Exploring a minibinder for a Coprothermobacter zinc transporter protein

The target is the putative substrate-binding protein of a zinc ABC uptake transporter from Coprothermobacter.

Target sequence: MSCTRRESVSQVAVLGSPAYAVTSEIAAEGEIVNATPLGSDPHYMEFTSSVARVLEQSKAVIALGASADRKMVSELSKPKLFLLPEGLEDPHVWLSPKRVLAWVPQIQSFLDEQFPNTKNVHAQNAEKFMAALQELDANFEKLRGYCFVTQHPAFTYVEQDYGWRVLGTLEVGEAEISPKQLTALMEALKSEQNCLLLLNPYEPSKTAEMLSEQLGLPSVDFDILEVATRSYSSIMAENIDGVLHALRQ

Starting binder sequence: SREERVAGMTPEERAADAEQEYQERLWQQALDRLNEVNRLRRAGDTAGNRAEIARLERQIDRLLAGQVEDDRREFAAVAELFDEFAAQ

All structures and binding effects described here are computed, and none has been checked by experiment.

What happens when the starting binder takes the mutations N35->H + F82->L?

Prediction: Affinity stays about the same. On binder helix 2, H35 trades a side-chain hydrogen bond with target Q214 for one with E213. On helix 4, L82 keeps phenylalanine's contacts with target M186, M210 and Q214 but no longer reaches L215. Gains and losses may cancel, and the starting design remains the baseline.

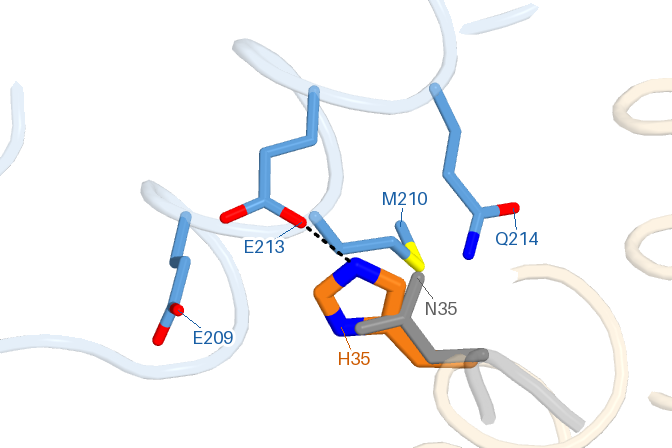
N35->H near target E209, M210, E213 and Q214, with the old side chain gray, the new one orange and target residues blue. The close-ups each come from a single predicted structure, whose polar contacts are dashed; some don't hold up in repeat predictions, and the text doesn't count them.

How does E84->R affect binding?

Prediction: The variant binds much more weakly in the model and has no reliable pose. Binder E84, on helix 4, forms a salt bridge with target K190. Arginine probably turns that attraction into repulsion.

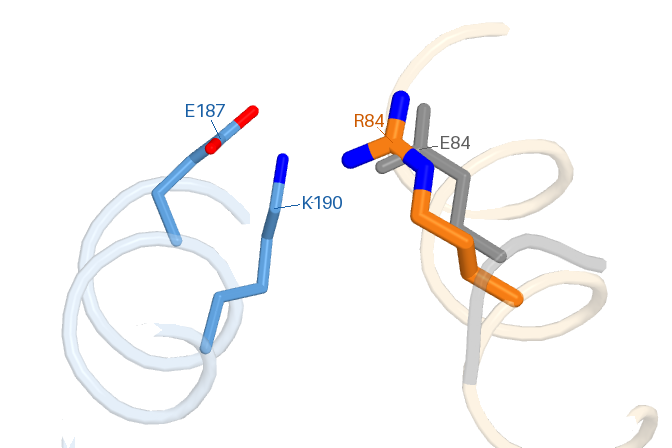
E84->R overlaid on the baseline pose, beside target E187 and K190.

What does F82->Y do?

Prediction: The modelled interaction gets far weaker, with no dependable placement of the binder. F82 lies against a largely nonpolar target patch formed by M186, M210, Q214 and L215, where tyrosine's hydroxyl may lack room or a hydrogen-bond partner.

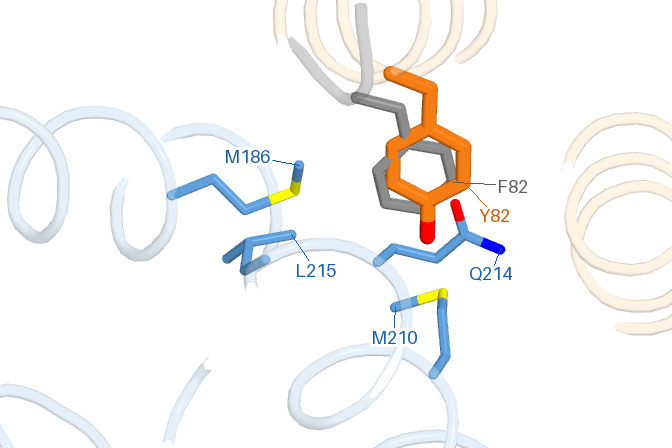
F82->Y overlaid on the baseline pose, near target M186, M210, Q214 and L215.

What about A77->R, on helix 4?

Prediction: This variant is expected to bind much more tightly and becomes the baseline. Alanine only grazes target T183, whereas arginine rests against it and forms a salt bridge with E187. These gains apparently outweigh the nearby positive charge of target K190.

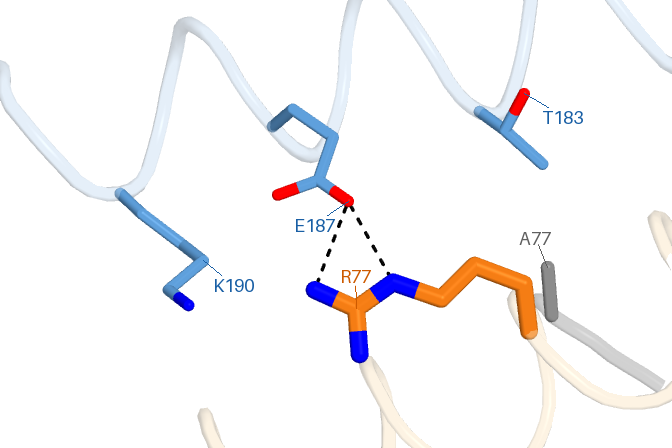
A77->R with target T183, E187 and K190.

How does the binder fare with E4->A + E24->G + N35->L?

Prediction: The modelled affinity is higher, and all three mutations carry forward. Positions 4 and 24 have no consistent target contact before or after. L35 retains asparagine's contact with target M210 and backbone hydrogen bond to Q214, and adds packing against L211 and Q214. Nearby, binder L31 gains target L182, while D32 swaps a salt bridge with K206 for a hydrogen bond to T207. Leucine plausibly suits this greasy surface, but its contribution is not isolated.

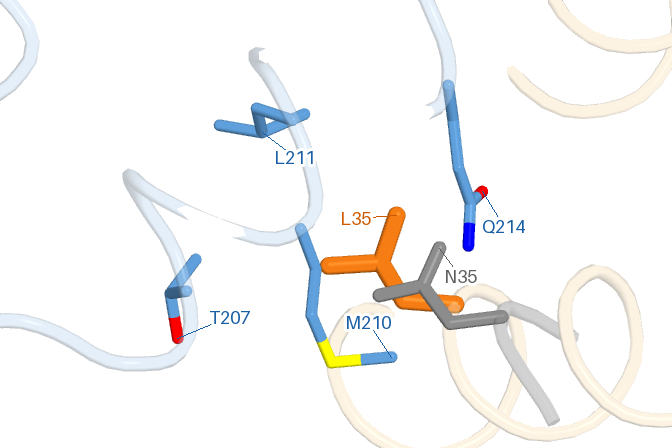
N35->L among target T207, M210, L211 and Q214.

What is the effect of D70->E?

Prediction: Binding is essentially unchanged, so the baseline stays. Aspartate makes no lasting contact from this helix 4 position, while the longer glutamate reaches target K180. The new salt bridge may be too exposed to water to add much.

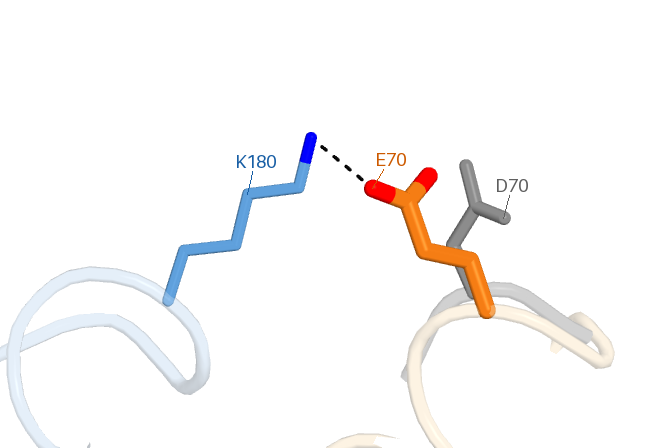
D70->E beside target K180.

And L31->Q, on helix 2?

Prediction: The computed affinity is far lower. Leucine packs against target L182, whereas glutamine touches M210 instead. Binder D32 and L35 also lose their respective contacts with target T207 and L211. A polar amide probably fits poorly in this hydrophobic part of the interface.

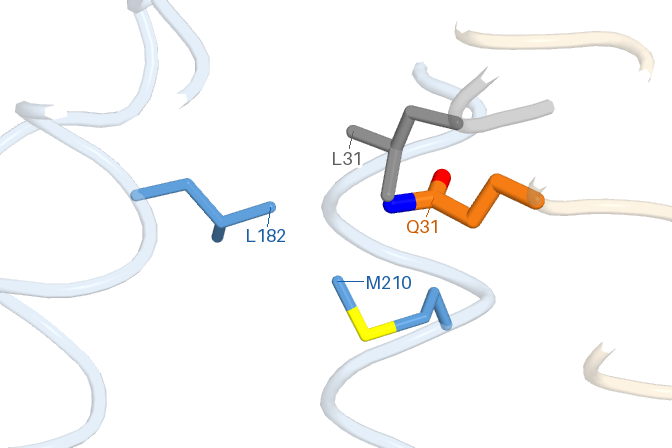
L31->Q with target L182 and M210.

What follows from E74->N + F82->Q?

Prediction: The modelled interaction gets weaker. N74, on helix 4, stays against target P179 and K180 but lacks glutamate's hydrogen bond to T183. Q82 touches target M210 and Q214, giving up phenylalanine's contacts with M186, L211 and L215. Lost hydrophobic packing is a likely cause, though this variant cannot separate the two mutations.

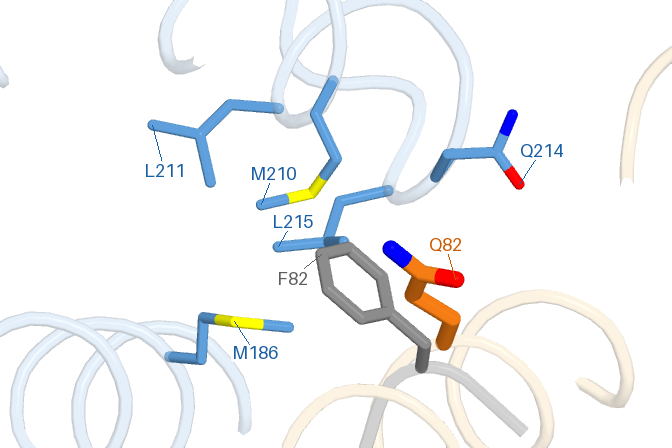
F82->Q near target M186, M210, L211, Q214 and L215.

How do D71->E + L81->A, both on helix 4, change things?

Prediction: The pair is expected to bind more tightly, giving a new baseline. E71 only brushes target P179, which aspartate packs against. A81 keeps target M186 but drops leucine's contacts with T183 and E187. Binder R77 loses its salt bridge to E187 but also moves clear of K190. Meanwhile, binder W27 gains a hydrogen bond to the backbone of target I177 and packs against S178, suggesting that the binder settles a little differently.

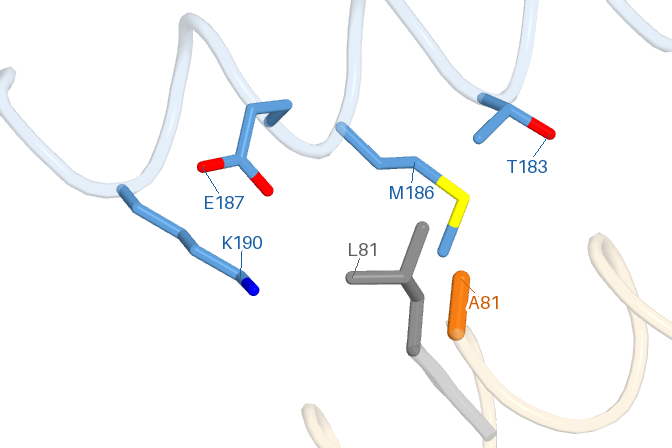
L81->A with target T183, M186, E187 and K190.

What if A81->L is made alone, leaving E71 in place?

Prediction: The variant binds more weakly in the model, so A81 stays. Leucine adds target T183 to the M186 contact, and binder R77 again sits close to both E187 and K190. Alanine is thus favored here despite touching less, perhaps because a small side chain lets the helix seat better.

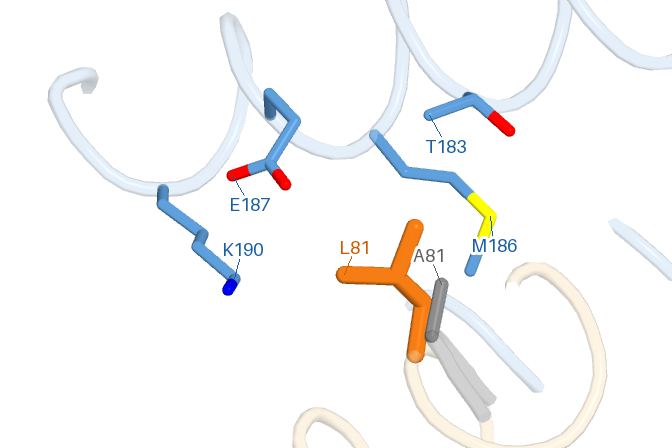
A81->L with target T183, M186, E187 and K190.

What does F82->Q do by itself?

Prediction: The modelled affinity drops sharply, and the binder adopts a different pose. Baseline F82 contacts target L182, M186, L211, Q214 and L215, while Q82 has no stable partner. The nonpolar side chain appears to anchor helix 4.

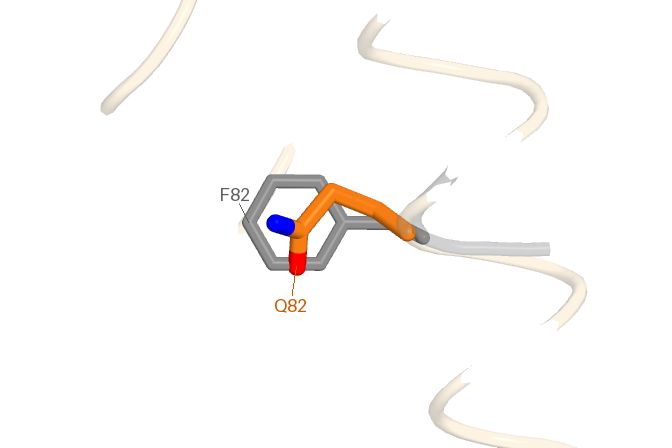
F82->Q with the baseline binder overlaid on the variant's pose, where no target residue is near enough to draw.

How about E71->Y + E74->N + F82->Q?

Prediction: The computed interaction is much weaker, and the pose again changes. Y71 leaves target P179 for P85, L88, V93 and Y157. N74 leaves P179 and K180 and only skims target residues 87 to 89, while Q82 finds no steady contact. Since F82->Q alone displaces the binder, the other mutations cannot be judged here.

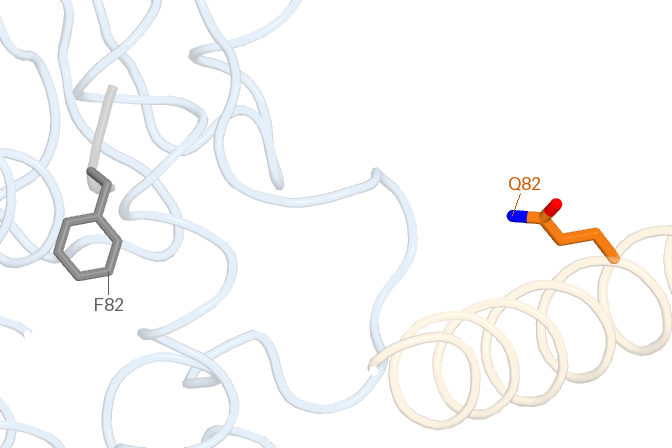
F82->Q in the triple variant, with the baseline binder overlaid on the new pose and no target residue within drawing range.

What comes of W27->L + D70->E + E74->N?

Prediction: Binding is expected to be far weaker, and no trustworthy pose emerges. The variant removes the helix 2 tryptophan that hydrogen-bonds to target I177 and covers S178, P179 and L182. That loss is a plausible cause, although the accompanying mutations may contribute.

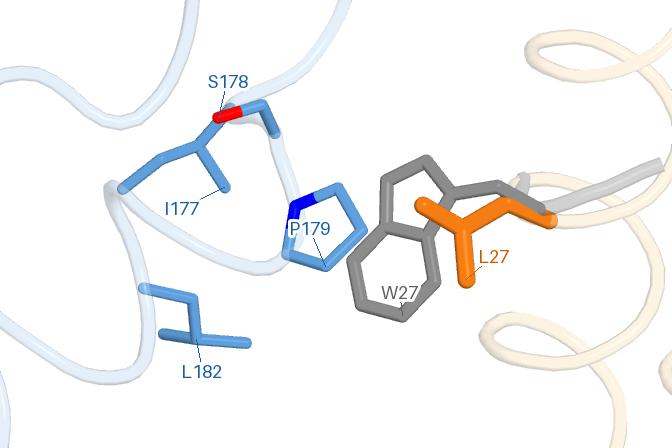
W27->L overlaid on the baseline pose, near target I177, S178, P179 and L182.

How does E21->Q + W27->L compare with the baseline?

Prediction: Affinity is much lower in the model. Position 21, on helix 2, has no regular target contact as either residue. L27 holds none of tryptophan's contacts, and binder E74 loses target P179, again pointing toward position 27.

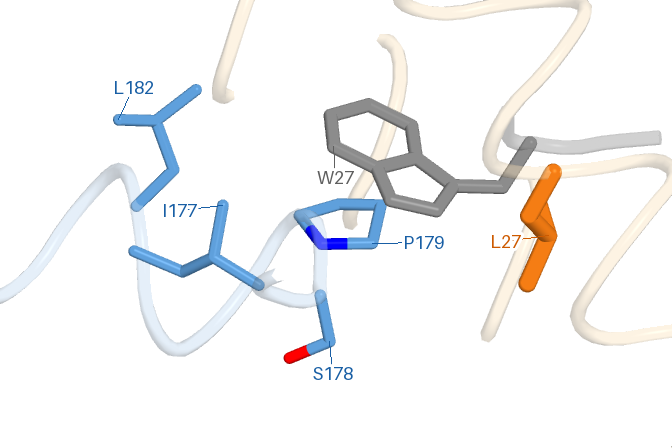
W27->L in the double variant, with target I177, S178, P179 and L182.

And W27->L on its own?

Prediction: This variant also binds far more weakly in the model. Of tryptophan's partners, leucine keeps only target P179. It has neither the broad ring to cover S178 and L182 nor an NH on its side chain to donate to the I177 backbone, which probably explains the loss.

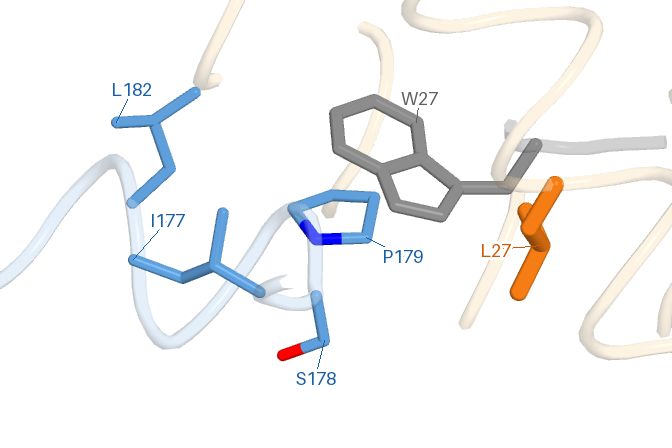
W27->L alone, with target I177, S178, P179 and L182.

What does E74->N do in isolation?

Prediction: The modelled interaction hardly changes, and E74 is kept. Both residues lie against target P179 and K180, so the negative charge seems dispensable.

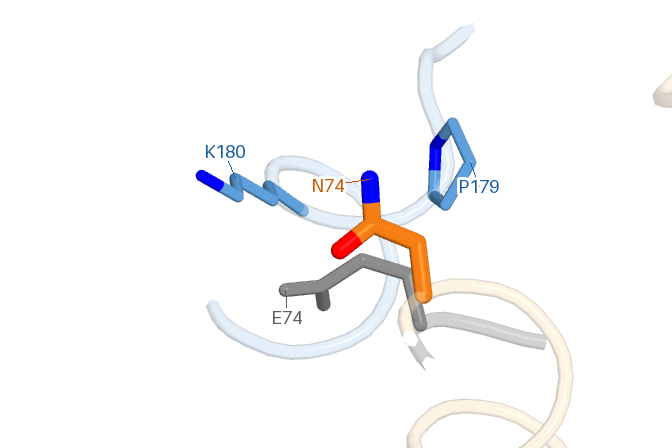
E74->N beside target P179 and K180.

The best design overall carries E4->A + E24->G + N35->L + D71->E + A77->R + L81->A. It has a confidently modelled interface and is predicted to bind much more tightly than the starting binder.

Final binder sequence: SREARVAGMTPEERAADAEQEYQGRLWQQALDRLLEVNRLRRAGDTAGNRAEIARLERQIDRLLAGQVEDERREFARVAEAFDEFAAQ

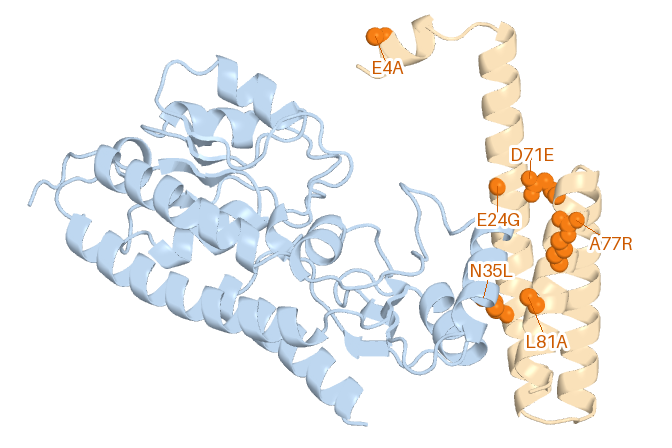
The final complex, with the target pale blue, the binder pale orange and side chains that differ from the start as orange spheres.

For this target, the predictions favor a hydrophobic center supplied by binder helices 2 and 4. W27 covers target residues 177 to 179 and L182, offering both a large ring and a hydrogen-bond donor. L31 meets target L182, and F82 fills the patch around M186, L211 and L215, with binder L35 and F85 alongside. Leucine at 82 is tolerated in the one pairing tested.

At the edge, the predictions favor an acidic residue at binder position 84 facing target K190, arginine over alanine at 77 (although its salt bridge is absent from the final model), and alanine over leucine at 81. Positions 70 and 74 accept modest polar changes. The choices to avoid are leucine at 27, glutamine at 31, glutamine or tyrosine at 82, and arginine at 84.